# Side-chain preferences of a nanobody designed against a Sulfitobacter Hpt domain

The starting design is a nanobody that sets all three of its complementarity-determining regions (CDRs) against a largely helical surface of an Hpt domain-containing protein from Sulfitobacter.

Target sequence, possibly a single domain of the protein: MNANFLAGLEKLREKFLAELSQRNASLKDAFSRLTAEDADENAIEDISWIAHKVSGSAATLGFKELGEQAARTERLILGTAGSHSADDAALRAEVTALIRLMDDPR

Starting design: QLQLVESGGGLVQAGGSMRLSCAASGFSIRDTIGWHRQAPGKQRELVAKILVARTTYDDSVKGRFTISRDNTKNTVYLQMNSLKVEDTAVYYCAATMPVGDERVTYWGQGTQVTVSS

Modelled complex:
């Protein structure tokens, strides 16, 4: 395998992890707004955007579990009507799992 | 290239129905698109929004208004039934998307809905 290719891949992984730290801070903020007493409806949209960006590259860069969790979280948000079927507990569980994997990506 | 064009407004009697259309050029199905309204002397308020299959309604319109999306026409609809005089307002199509780390909302020009008694 070409050494230049491997070095380039490692630089992409390093950039992804640096951006992931910022995205996780944003995700934690959106999650706190989602679970607050006067919940912010925009938090759902923010979570879906973060999950989409993470799922688009995580698996390709070797973070398979993170990519799968991000995709699951996004599908839950986008595949359910906001007024029924998905309960708050299921969404909170998926976001919690996503935060854990963004803190310790695998 | 990003464009929101409302149509379908006009005059209707109380108890009647009307359908608004928003042609949404340049937006993704992953962008939230919805309707806001502003009555004279009041703040603009959310009426309904749609993100793929996820819909949100203001309590004052639940059961009377239905938002839907036709991705083949890139168009979002607001079906308004059992209209009340209180529904009189300028209705604006709006689209929300991320630009970098910020939430950005784009607005249409608005269409007048007038409900007469």

In CDR1, Arg30 meets target His52 and Glu74, and Thr32 hydrogen-bonds to target Glu45. CDR2 lies across target Glu41, Ile44, Glu45 and Leu78. CDR3 gathers around target Trp49, with its Arg103 forming salt bridges to target Glu45 and Asp46.

Every structure here is a model, and every effect on binding comes from computation rather than experiment. Each variant is compared with its parent, the best design at that point. Residues are numbered sequentially along each chain, not by an antibody scheme.

## 1. V52A

Val52 in CDR2 rests against target Leu78. With V52A, the binder is predicted to hold the target less tightly. The variant cannot be placed reliably, so a loss of hydrophobic contact in this particular parent is only a possible explanation. Valine stays.

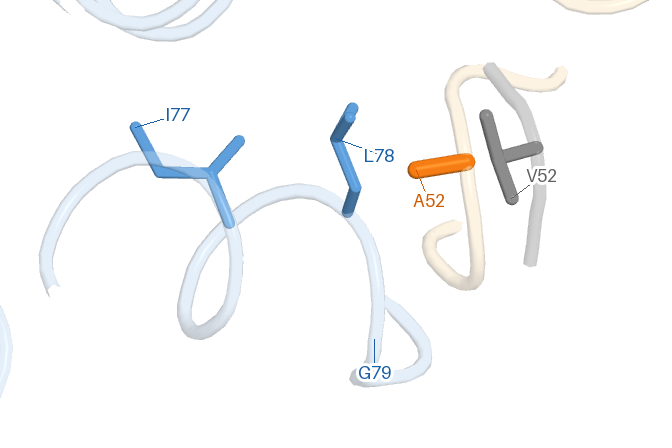
V52A laid onto the parent's pose, with the old side chain gray, the new one orange, and target Ile77, Leu78 and Gly79 blue. Dashes in these pictures mark polar contacts in a single prediction; the text goes by what most predictions agree on, which may be fewer bonds.

## 2. K49I

Lys49 in CDR2 forms a salt bridge with target Glu45. Set against the parent, the K49I variant has far worse predicted binding. No dependable pose emerges, but a short, nonpolar isoleucine cannot pair with a carboxylate, which probably accounts for the loss. Lysine is kept.

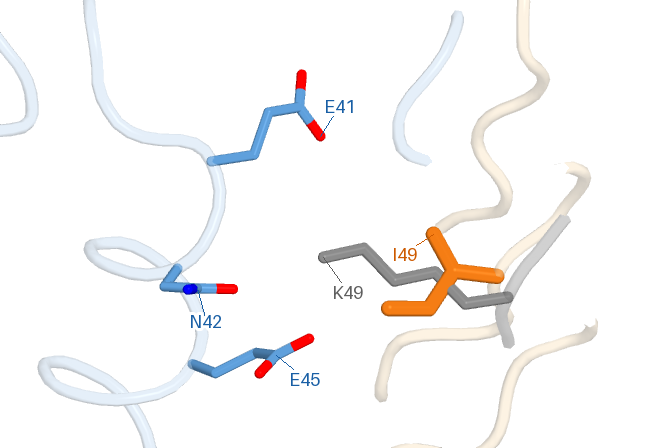
K49I laid onto the parent's pose, beside target Glu41, Asn42 and Glu45.

## 3. L51N

Leu51 in CDR2 lies against target Glu45 and Leu78. In variant L51N, computed affinity falls below that of the parent. The new contacts are uncertain, though a polar amide is plausibly a poor neighbour for the target's leucine. The parent is unchanged.

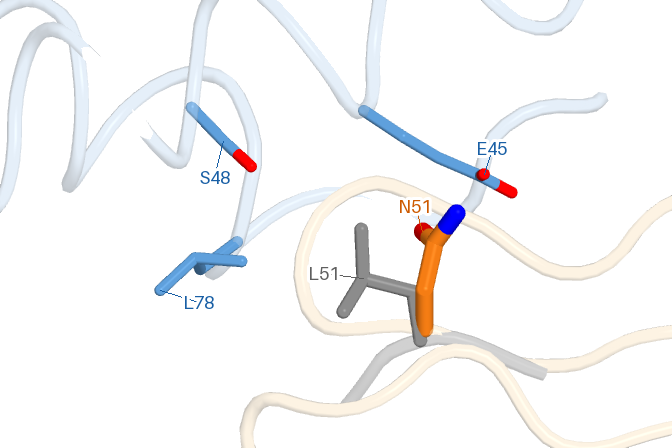
L51N superimposed on the parent's pose, with target Glu45, Ser48 and Leu78.

## 4. R54I

Arg54 in CDR2 contacts target Ile44 and Gly82. Introduced into this binder, R54I is a large setback for predicted binding. The model settles on no trustworthy arrangement; the position may need the reach or charge that isoleucine lacks. Arginine remains.

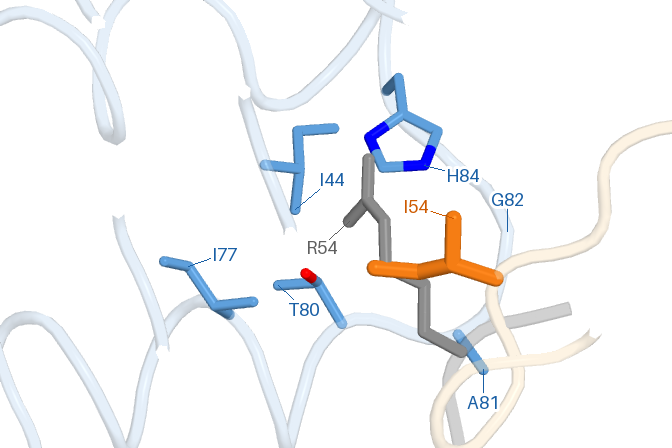
R54I with target Ile44, Ile77, Gly82 and His84 among the residues drawn.

## 5. M97A

Met97 in CDR3 only grazes target Trp49. With M97A, the binder is expected to bind about as tightly as before. Alanine makes no lasting contact, which suggests that methionine contributes little in this pose. The substitution is not adopted.

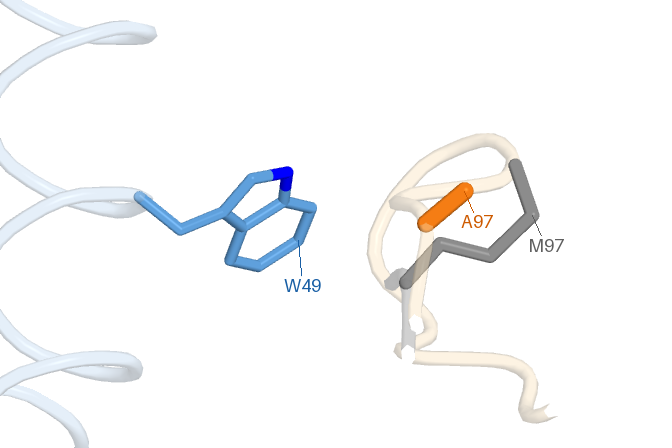
M97A beside target Trp49.

## 6. D101L

Asp101 in CDR3 has no persistent contact with the target. Compared with the parent, the D101L variant is predicted to bind better. Leu101 settles against target Asp29, and the pose shifts. Binder Asp31 gains a hydrogen bond to target Trp49, binder Met97 closes onto the same ring, and binder Lys49 now lies along target Glu45. Binder Thr32 loses its hydrogen bond to target Glu45, and binder Arg54 leaves target Ile44.

Removing a negative charge near the target's aspartate may let the loop approach, although this cannot be separated from the wider rearrangement. D101L is carried forward.

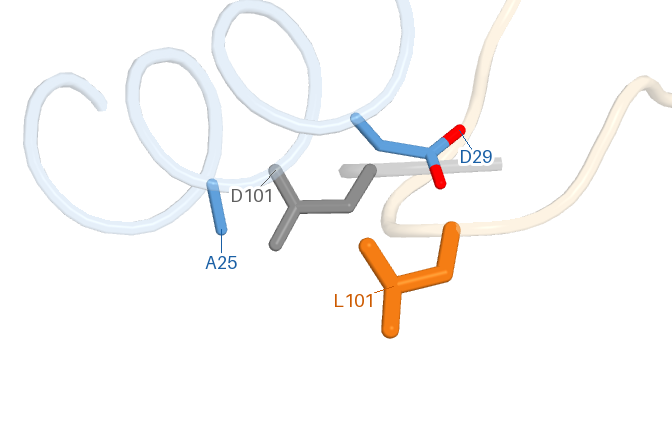
D101L near target Ala25 and Asp29, with the old binder laid onto the new pose.

## 7. R30H

Arg30 in CDR1 leans on target His52 and forms a salt bridge with target Glu74. In variant R30H, modelled affinity rises above that of the parent. His30 remains against His52 and hydrogen-bonds to both target residues. A compact ring able to donate and accept hydrogen bonds seems to suit this site better than a long, flexible cation. R30H joins the parent.

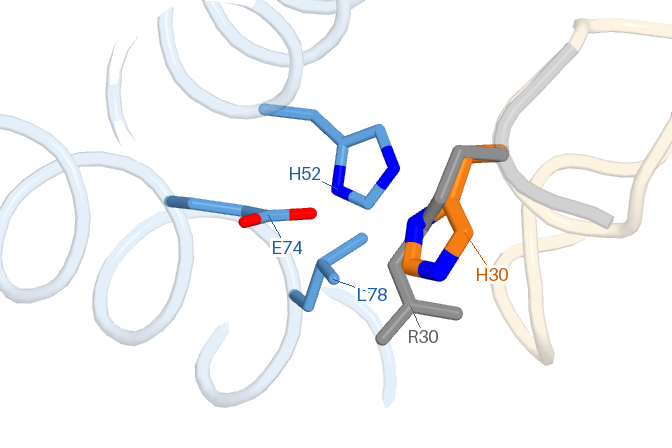
R30H with target His52, Glu74 and Leu78.

## 8. T32R

Thr32 in CDR1 now makes only glancing contact with target Glu45. Placed in this parent, T32R is a major setback for computed binding. Arg32 presses against target Glu45 and forms a salt bridge with target Asp46, but binder Leu51 loses contact with target Leu78. The added bulk may disturb the neighbouring fit by more than the charge pair repays. Threonine is retained.

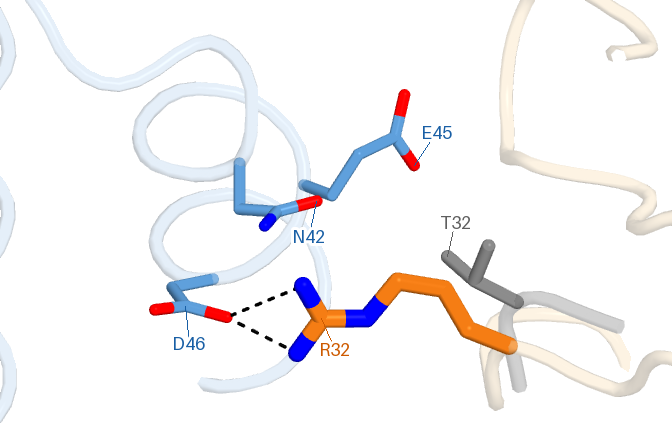
T32R with target Asn42, Glu45 and Asp46.

## 9. L101I

Leu101 in CDR3 sits against target Asp29. With L101I, the binder is predicted to bind about as tightly as the parent. Isoleucine makes the same contact, so the branching of this uncharged side chain appears to matter little. Leucine stays.

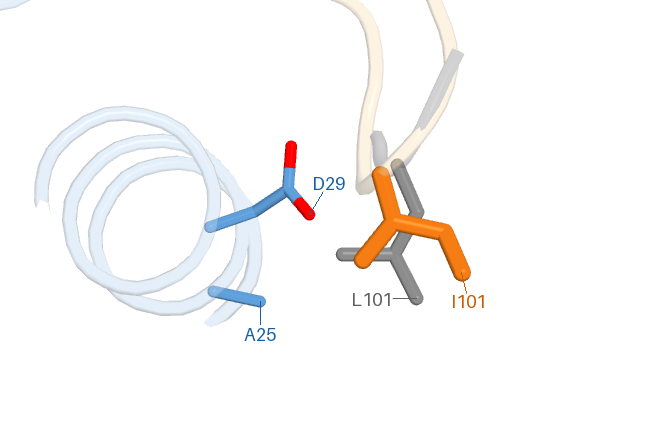
L101I beside target Ala25 and Asp29.

## 10. V52F

Binder Val52 still touches target Leu78. Assessed against the parent, the V52F variant has roughly equivalent predicted binding. Phe52 keeps that contact, while binder Arg54 gains a salt bridge to target Glu41 and a hydrogen bond to the backbone of target Ser83. Binder Leu51, however, parts from target Leu78, and these changes may offset one another. The parent stands.

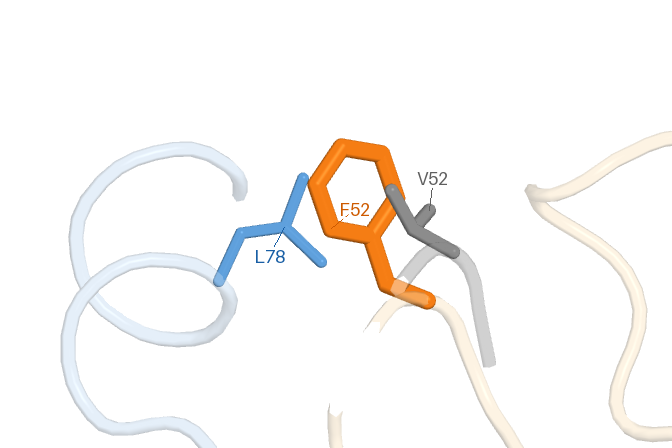
V52F beside target Leu78.

## 11. G100Y

Gly100 in CDR3 hydrogen-bonds through its backbone to target Ser26. In variant G100Y, computed affinity approximately matches the parent's. Tyrosine preserves the bond, which requires no particular side chain, and adds contacts with target Gln22 and Ala25. The contacts do not explain why the extra surface brings no benefit. Glycine is kept.

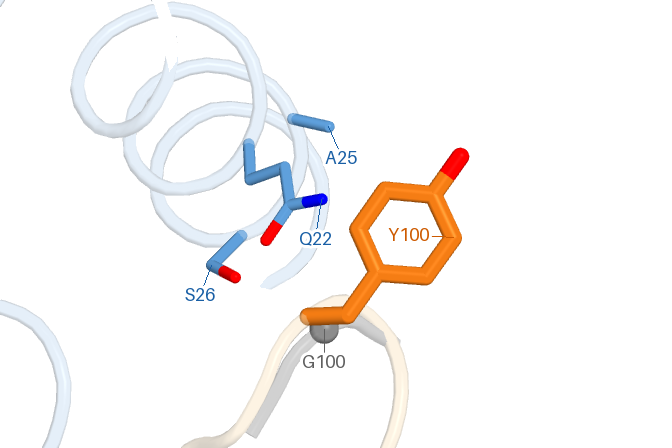
G100Y with target Gln22, Ala25 and Ser26.

## 12. M97V

Binder Met97 lies against target Trp49, a contact gained with D101L. Introduced here, M97V sets predicted binding back severely. Valine finds no stable contact, and the pose shifts. Hydrogen bonds from binder His30 to target His52 and from binder Asp31 to target Trp49 disappear, and binder Pro98 leaves target Asp46. Binder Thr32 and Arg54 regain their starting contacts with target Glu45 and Ile44, respectively.

Alanine is tolerated here in the starting design, so methionine may matter only once it engages the tryptophan. Alternatively, valine's branching near the backbone may distort the loop. Methionine remains.

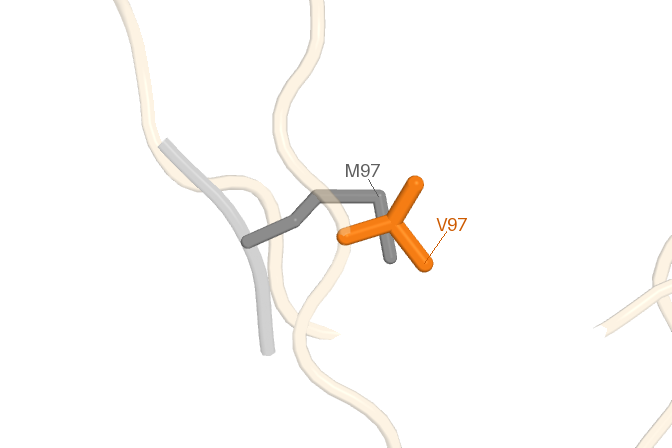
M97V with the old binder laid onto the new pose and no target residue near enough to be drawn.

## 13. V52A

Binder Val52 contacts target Leu78 in a parent that now carries D101L and R30H. With V52A, this binder is predicted to bind more tightly. Alanine still reaches the leucine, while target Glu45 gains a contact with binder Thr32 and a salt bridge with binder Arg103.

The same substitution is unfavourable in variant 1, so its effect depends on the rest of the binder. In the shifted pose, a smaller side chain may allow closer seating. V52A is carried forward.

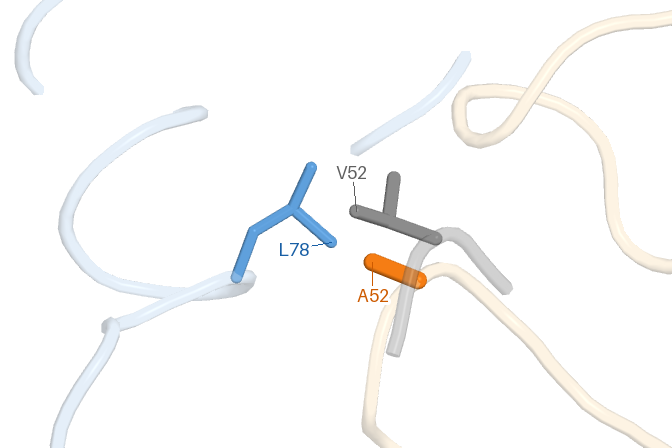
V52A beside target Leu78.

## 14. H30S

Binder His30 rests on target His52 and hydrogen-bonds to it and to target Glu74. Weighed against the parent, the H30S variant is predicted to bind worse. Serine maintains the interactions with His52 but loses the bond to Glu74, probably because it is too short to span these target residues as histidine and arginine do. Histidine is retained.

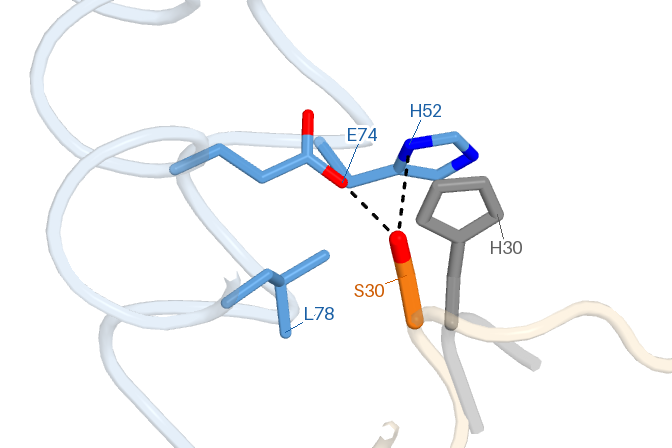
H30S with target His52, Glu74 and Leu78.

## 15. P98V

Pro98 in CDR3 nestles among target Asp46, Trp49 and Ile50. In variant P98V, modelled affinity drops far below the parent's. Valine keeps only the tryptophan contact. Hydrogen bonds from binder Asp31 to target Trp49 and from binder Arg54 to the backbone of target Ile77 are lost, and binder Leu101 leaves target Asp29. Such dispersed losses suggest that proline's ring both fills its site and holds the loop in shape. Proline stays.

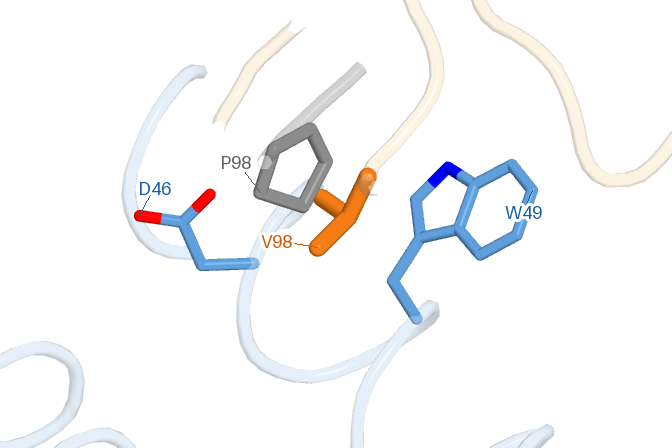
P98V near target Asp46 and Trp49, with the old binder laid onto the new pose.

## 16. R54Y

Binder Arg54 now forms a salt bridge with target Glu41 and a hydrogen bond to the backbone of target Ile77. Introduced into this parent, R54Y is a large setback for expected binding. Its pose is too uncertain to assign contacts. Taken with R54I, the result suggests that neither aliphatic nor aromatic bulk replaces a long, positively charged hydrogen-bond donor. Arginine is kept.

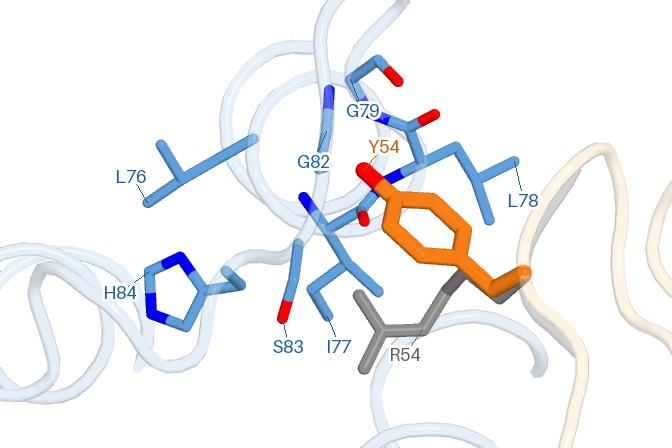
R54Y laid onto the parent's pose, with target residues including Ile77, Leu78, Ser83 and His84.

## The best design and what the target favours

The best design is variant 13, which combines R30H, V52A and D101L. It is predicted to bind far better than the starting design, and its interface is modelled with confidence.

Final design: QLQLVESGGGLVQAGGSMRLSCAASGFSIHDTIGWHRQAPGKQRELVAKILAARTTYDDSVKGRFTISRDNTKNTVYLQMNSLKVEDTAVYYCAATMPVGLERVTYWGQGTQVTVSS

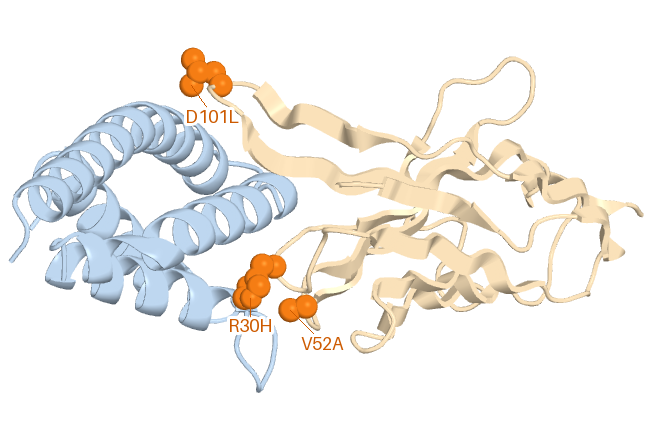
The final complex, with the target pale blue, the binder pale orange, and the side chains changed by R30H, V52A and D101L as orange spheres.

The predictions favour positive side chains facing the target's acidic stretch: binder Lys49 at Glu45, binder Arg54 at Glu41, and binder Arg103, not itself varied, at Glu45 and Asp46. They also favour close packing around target Trp49, supplied by the binder's flexible Met97 and rigid Pro98, alongside a hydrogen bond from its Asp31.

Around this core, histidine is the best residue tried at binder position 30, where it bridges target His52 and Glu74. Leucine or isoleucine suits binder position 101, opposite target Asp29. Target Leu78 is best met by the binder's nonpolar Leu51 and Ala52, although alanine is favoured only in the parent carrying D101L and R30H.

The predictions argue against the uncharged replacements tried at binder positions 49 and 54, asparagine at 51, valine at 97 or 98, serine at 30 and aspartate at 101. Added size is no reliable help: aromatic rings at 52 and 100 leave computed binding about the same, and arginine at 32 lowers it sharply despite forming a salt bridge.